# Reshaping a nanobody against a bacteriocin immunity protein

The nanobody covers a helical surface and an adjoining loop on its target, a bacteriocin immunity protein from Gammaproteobacteria. Aromatic rings, a methionine and valines form a hydrophobic patch there, bordered by glutamates, an arginine and a lysine.

Target sequence: MSNKSILERLLIEIKKYEAAPKDRDEFAARFTSAIEALEAIPYSVLQESRDWQYRIEMEGYFNEEGFESENEVVIPKLKNWVRDLIQKYS

Starting nanobody: EVQLLESGGGLVQPGGSLRLSCAASGFAFSSSYMSWVRQAPGKGPEWVSGIFPEGDFTYYAASVKGRFTISRDNSKNTLYLQMNSLRAEDTAVYYCARIRLHGGEFTLDPRGQGTLVTVSS

Co-folded model of the target and the binder:
Amino acid sequence: MSNKSILERLLIEIKKYEAAPKDRDEFAARFTSAIEALEAIPYSVLQESRDWQYRIEMEGYFNEEGFESENEVVIPKLKNWVRDLIQKYS
Amino acid sequence: EVQLLESGGGLVQPGGSLRLSCAASGFAFSSSYMSWVRQAPGKGPEWVSGIFPEGDFTYYAASVKGRFTISRDNSKNTLYLQMNSLRAEDTAVYYCARIRLHGGEFTLDPRGQGTLVTVSS
Repeated sequence: MSNKSILERLLIEIKKYEAAPKDRDEFAARFTSAIEALEAIPYSVLQESRDWQYRIEMEGYFNEEGFESENEVVIPKLKNWVRDLIQKYS
Repeated sequence: EVQLLESGGGLVQPGGSLRLSCAASGFAFSSSYMSWVRQAPGKGPEWVSGIFPEGDFTYYAASVKGRFTISRDNSKNTLYLQMNSLRAEDTAVYYCARIRLHGGEFTLDPRGQGTLVTVSS
């Protein structure tokens, strides 16, 4: 599977999660697995992906506990980050 | 050797404002998720607000949203809580804490003695 195919599929999965958030831990694992399957990417991208995984988990937990964000939310920014990877590494 | 030192509490009338500070040392503050937790007399701890390491995402309990603002200055290793429109039910000892999330389990790591906020007419 090409980097482009992996990342485009990942973006679809992120959009599905955003529309109906459930199974946060499974989603985070699938996100991490997709990034780890990419080839010829800098180590810094892997480090960024682990930071994003933690951000997904933290926001999900806050939402489940009934907390409200006052600023931008994580998932829209995550989609932008993935779109940037498609441009750079497809 | 992790240290968290809260300050800025005091006595204030309802509708008033206070700004709390938390001086941090002994850990990588700029890469840590941080929170404010409060404990009213005779009650368990209540999570008030959280902030991501870069300060780009902030979260609030419904009881304080719109009145409290969490912020951080990573160059000073300091966490802040601006508290406006204070109510009697905000009376508590306020603690800052590191947030740790591992395997979907969420834990708070408070280390300081806290700062007392009293809201009374």

Residues are numbered sequentially along each chain, without an antibody numbering scheme, and every swap is in the binder. All structures and effects on binding here are computed predictions, not measurements.

At the start, the binder's CDR2 supplies Phe52, Phe57 and Tyr59 to the patch, with Tyr33 of CDR1, framework Trp47 and CDR3 alongside. Binder Thr58 and Tyr60 form backbone hydrogen bonds with target Glu70 and Glu68, respectively.

## 1. Phe52Asp + Tyr59Phe

Phe52Asp + Tyr59Phe is expected to reduce affinity relative to the start. Binder Phe52 originally lies against target Arg55, Met58, Phe62 and Val74, while binder Tyr59 hydrogen-bonds to target Glu59. The variant has no reliable pose. Placing a carboxylate among hydrophobic groups is plausibly costly, but the pairing hides each swap's share.

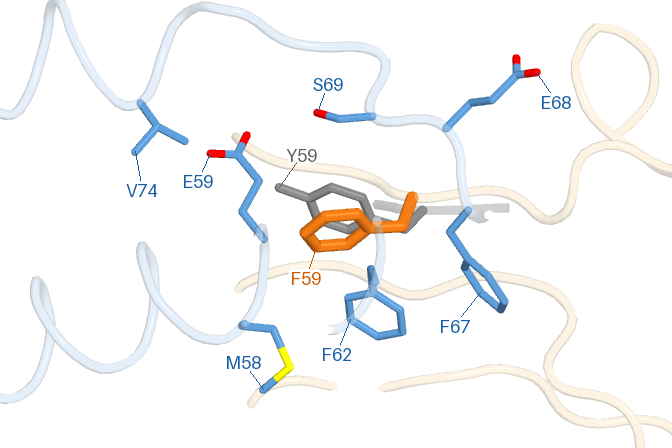
Tyr59Phe, with the old side chain gray, the new one orange, and target residues including Glu59, Phe62 and Phe67 blue. Dashes in these pictures mark polar contacts in a single prediction; the text follows the consensus of the predictions, so the two can differ.

## 2. Asp56Tyr

Asp56Tyr comes out behind in the prediction. This CDR2 aspartate only grazes target Asn71, Glu72 and Lys77, and the variant cannot be placed confidently, so the contacts leave the loss unexplained.

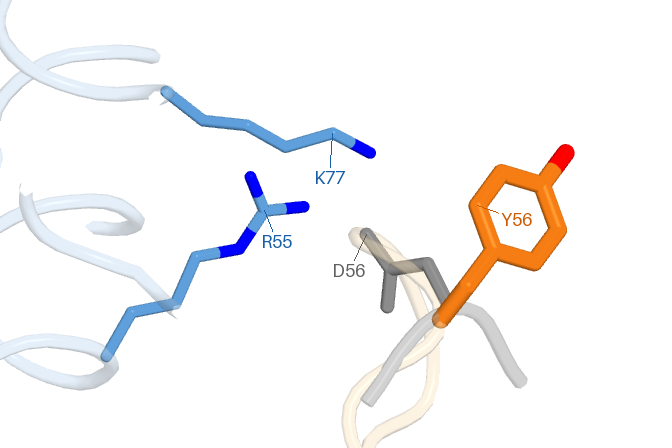
Asp56Tyr laid onto the earlier design's pose, with target Arg55 and Lys77.

## 3. Phe57Arg

With Phe57Arg, predicted binding is weaker. The original ring covers target Val73 and Val74 and touches Glu72 and Lys77. Where arginine would sit is uncertain, but its charged tip probably makes a poor cover for valines, even with a glutamate nearby.

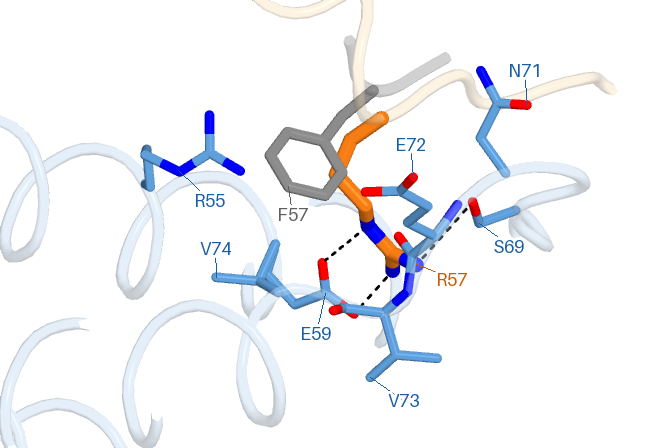
Phe57Arg with target Glu72, Val73 and Val74.

## 4. Phe52Tyr

The predicted effect of Phe52Tyr is negative. It adds just a hydroxyl to the ring that meets target Met58, Phe62 and Val74, yet no dependable pose emerges. The site may lack either room or a hydrogen-bond partner for that group.

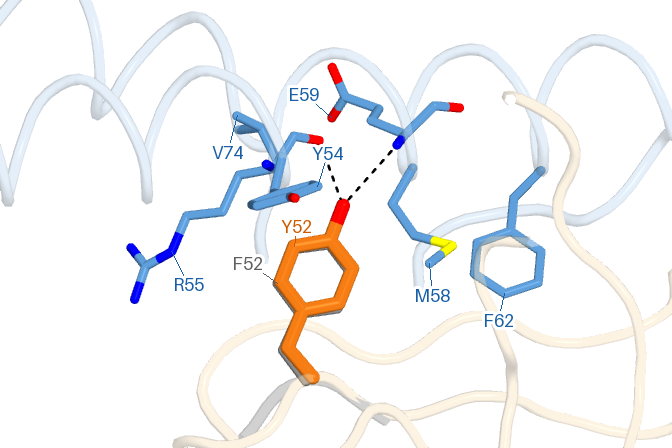
Phe52Tyr with target Arg55, Met58, Phe62 and Val74.

## 5. Phe57Gly + Tyr59Arg

Phe57Gly + Tyr59Arg gives a poorer predicted binder. Glycine removes the side chain over the target's valines, and arginine replaces a ring resting on target Phe62 and Phe67. The new contacts are unresolved, and either loss of hydrophobic cover could be responsible.

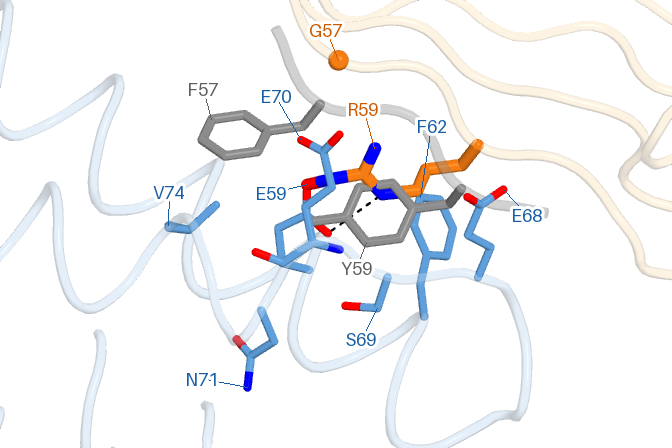
Phe57Gly + Tyr59Arg with target Glu59, Phe62 and Val74.

## 6. Tyr59Gln

Tyr59Gln is expected to reduce affinity. Glutamine could in principle hydrogen-bond to target Glu59 as tyrosine does, but the variant has no trustworthy placement. This suggests that a polar group cannot replace nonpolar contact with target Phe62 and Phe67.

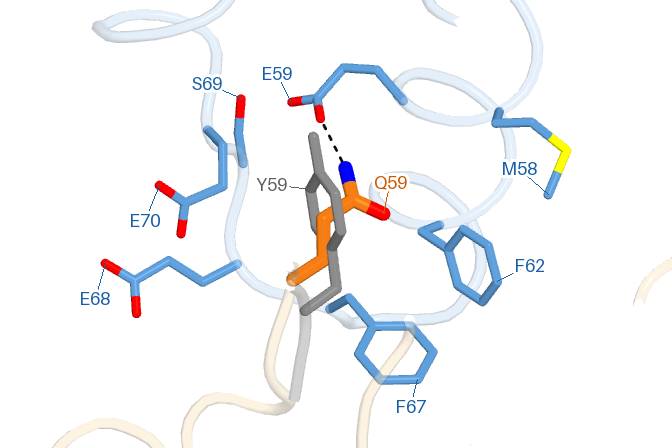
Tyr59Gln with target Glu59, Phe62, Phe67 and Ser69.

## 7. Tyr33Met + Asp56Tyr

Tyr33Met + Asp56Tyr comes out behind in the prediction. Binder Tyr33 normally leans on target Tyr54 and Met58, and the model cannot say whether methionine does likewise. Because Asp56Tyr was unfavorable alone, this step reveals little about position 33.

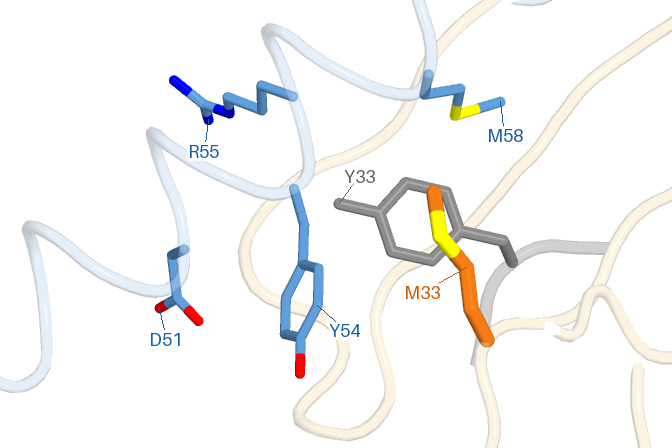
Tyr33Met with target Tyr54 and Met58.

## 8. Tyr33Leu + Phe52Tyr

For Tyr33Leu + Phe52Tyr, predicted binding is weaker. Both original rings touch target Met58, and their replacements cannot be located reliably. Phe52Tyr could account for the result by itself, leaving the leucine's effect unknown.

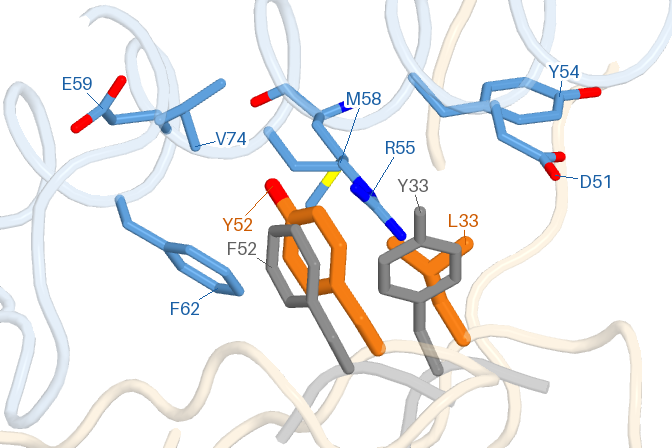
Tyr33Leu + Phe52Tyr with target Tyr54, Met58 and Phe62.

## 9. Tyr59Asn + Ile99Thr

Tyr59Asn + Ile99Thr has a negative predicted effect. Ile99, in the binder's CDR3, contacts target Met58 and shares target Phe62 with binder Tyr59. The new pose is uncertain, but smaller, more polar side chains would probably cover this patch less well.

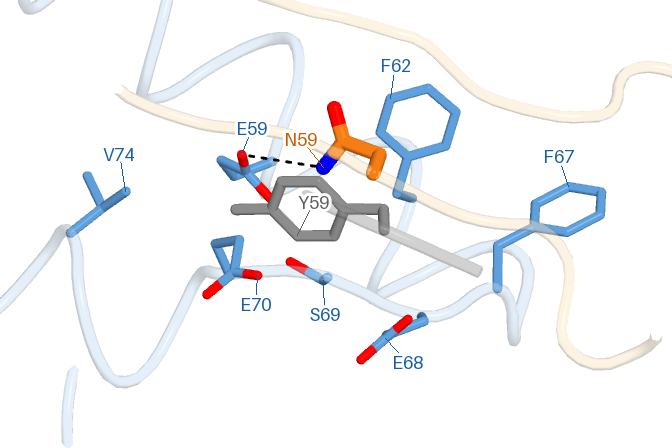
Tyr59Asn with target Glu59, Phe62 and Phe67.

## 10. Phe57Leu + Phe106Gly

Phe57Leu + Phe106Gly leaves predicted binding about unchanged, so the starting nanobody remains the best design so far. Leucine keeps contact with target Glu72, Val73 and Val74 but loses Lys77. In CDR3, Phe106 lay against target Met58 and Tyr61, whereas glycine only brushes Tyr61.

Elsewhere, binder Ile99 and Leu101 now reach target Tyr61, binder Asp56 forms a salt bridge with target Arg55, and binder Trp47 leaves target Phe62. Gains and losses may cancel, but neither replaced ring appears indispensable.

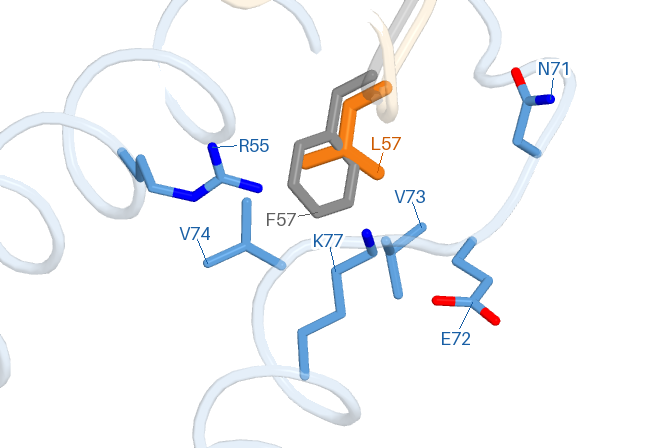
Phe57Leu with target Glu72, Val73, Val74 and Lys77.

## 11. Phe52Lys

Phe52Lys yields a poorer predicted binder. No credible pose is available, but a lysine in the ring's place would bring positive charge beside target Arg55 and among Met58, Phe62 and Val74. Repulsion and the cost of shedding water could both contribute.

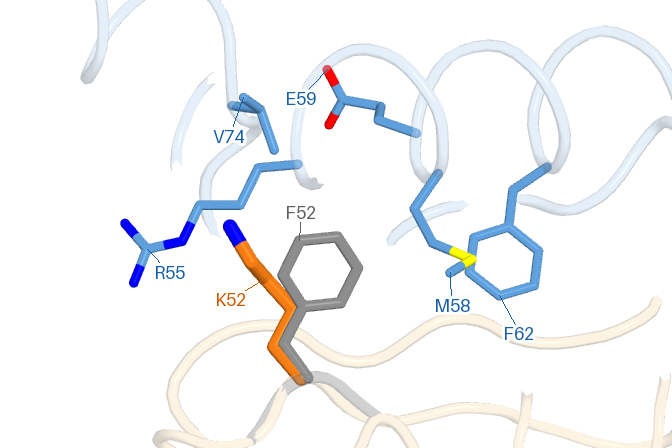
Phe52Lys laid onto the earlier design's pose, with target Arg55, Met58 and Phe62.

## 12. Phe52Leu + Asp56Glu

Phe52Leu + Asp56Glu is expected to reduce affinity. The swaps preserve hydrophobicity and charge, respectively, yet the complex becomes uncertain. Leucine may fill the space by target Met58 and Phe62 less well than a flat ring, although the longer acid at binder position 56 could also be at fault.

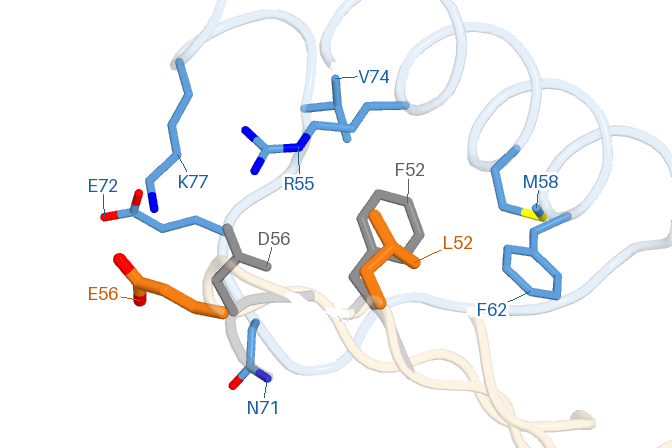
Phe52Leu + Asp56Glu laid onto the earlier design's pose, with target Met58, Phe62, Glu72 and Lys77.

## 13. Phe57Ile

Phe57Ile comes out ahead in the prediction and becomes the best design so far. Isoleucine stays on target Val73 and Val74 while giving up the ring's contacts with Glu72 and Lys77 in this model. A compact, branched hydrocarbon may fit the valines better, a reminder that touching more residues need not mean a better fit.

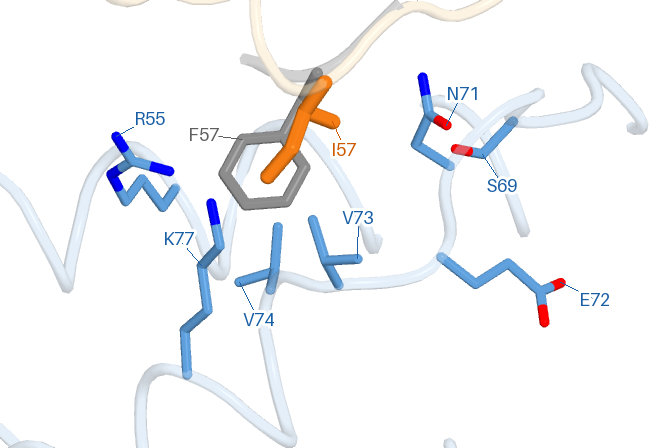
Phe57Ile with target Glu72, Val73, Val74 and Lys77.

## 14. Leu101Met + Phe106Ala

Added to the Ile57 design, Leu101Met + Phe106Ala is expected to enhance affinity greatly, and both swaps are kept. Binder Leu101 rested only on target Tyr54. Methionine stretches across target Tyr54, Glu57, Met58 and Tyr61, and its backbone hydrogen-bonds to Tyr54.

At binder position 106, the ring's contacts with target Glu57 and Met58 give way to alanine against Tyr61. The backbone of binder Gly104 also gains a hydrogen bond to target Arg24. Removing the ring may free space for the flexible methionine, though neither swap is tested alone.

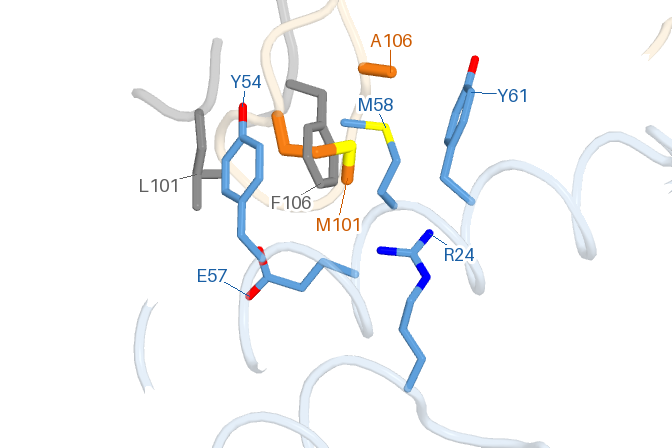
Leu101Met + Phe106Ala with target Arg24, Tyr54, Glu57, Met58 and Tyr61.

## 15. Tyr59Phe

The predicted effect of Tyr59Phe is roughly neutral, and it is not carried forward. The ring stays on target Phe62 and Phe67 but loses the hydrogen bond to Glu59 and its contacts with Glu68 and Ser69.

Binder Ala61, Glu105 and Ala106 pick up target Phe67, Tyr61 and Phe62, respectively, while binder Trp47 leaves target Tyr61. The hydroxyl seems dispensable, which points toward Phe52Asp as the problem in step 1, although the background differs.

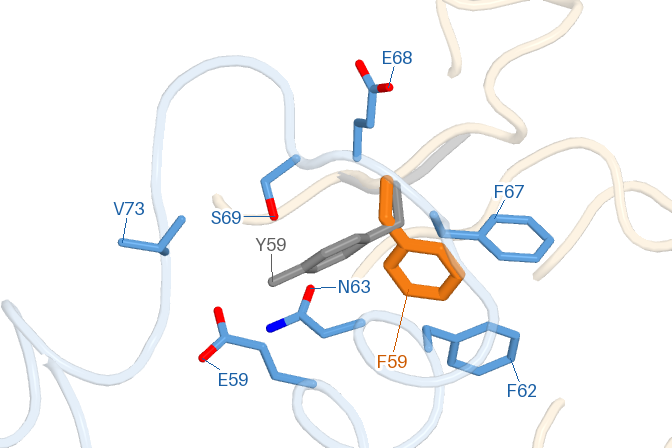
Tyr59Phe with target Glu59, Phe62 and Phe67.

## 16. Tyr33Leu + Arg100Trp

With Tyr33Leu + Arg100Trp, predicted binding is far weaker. Binder Tyr33 had covered target Tyr54 and Met58, while Arg100 in CDR3 scarcely reached Tyr54. Losing the tyrosine or crowding CDR3 with tryptophan could be responsible, and no reliable pose helps distinguish them.

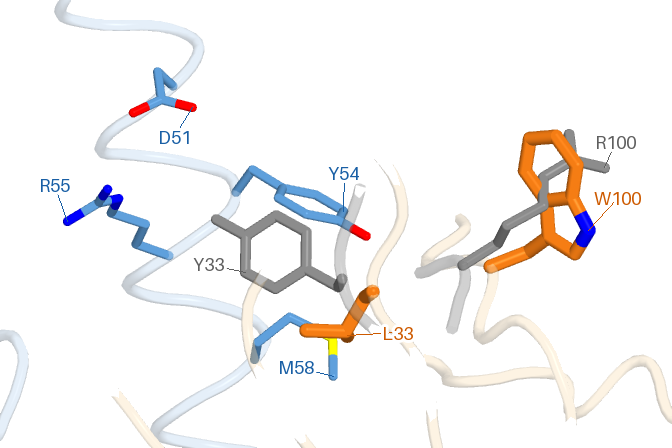
Tyr33Leu + Arg100Trp with target Asp51, Tyr54, Arg55 and Met58.

## 17. Gly50Pro + Tyr59Leu

Gly50Pro + Tyr59Leu makes a better predicted binder than the best design so far, and both swaps are kept. Gly50 in CDR2 hardly met target Phe62, whereas proline sits against both Phe62 and Phe67. Leucine retains target Phe67 and Glu68, giving up Phe62, Ser69 and the hydrogen bond to Glu59.

The pair may divide the hydrophobic surface that tyrosine covered. The surrounding shifts match those in neutral step 15, so they are unlikely to explain the gain alone.

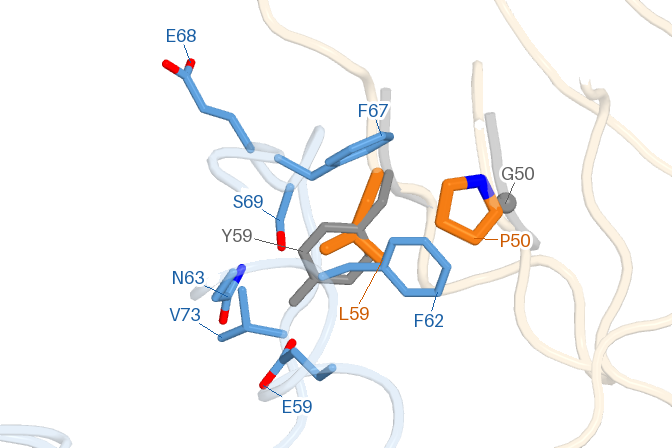
Gly50Pro + Tyr59Leu with target Glu59, Phe62, Phe67 and Glu68.

## What this target wants from a binder

The best design overall carries Gly50Pro + Phe57Ile + Tyr59Leu + Leu101Met + Phe106Ala. Its predicted binding is far stronger than the starting nanobody's, and its interface is modelled with confidence.

Final sequence: EVQLLESGGGLVQPGGSLRLSCAASGFAFSSSYMSWVRQAPGKGPEWVSPIFPEGDITLYAASVKGRFTISRDNSKNTLYLQMNSLRAEDTAVYYCARIRMHGGEATLDPRGQGTLVTVSS

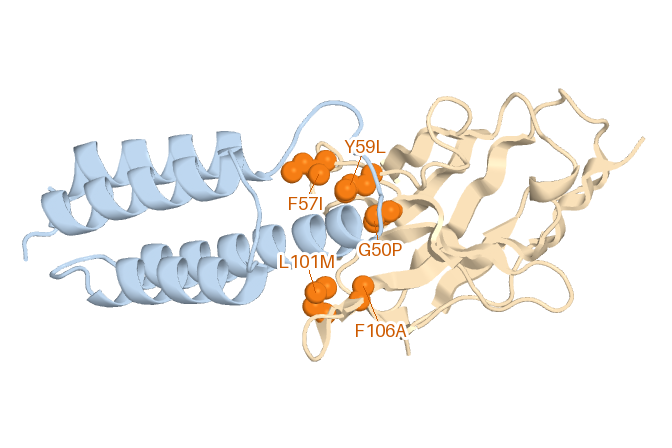
The final complex, with the target pale blue, the binder pale orange and the side chains that differ from the start as orange spheres.

The predictions favor well-fitted hydrophobic cover. In CDR2, that means Phe52 against target Met58 and Val74, Ile57 over target Val73 and Val74, and Pro50 paired with Leu59 around target Phe62 and Phe67. In CDR3, they favor long Met101 paired with small Ala106 along the target helix from Tyr54 to Phe62. Binder Tyr33 and Ile99 remain on target Met58, though they were only ever changed alongside other positions.

Polar contacts persist around this core: salt bridges from binder Glu54 and Lys65 to target Arg55 and Glu68, respectively, and the backbone pairing with the target loop. Their importance is untested.

The predictions disfavor lysine or even tyrosine at binder position 52, tyrosine at 56, arginine at 57 and glutamine at 59. Overall, they favor keeping charged and strongly polar side chains off the hydrophobic patch and adjusting the shapes of neighboring nonpolar residues together.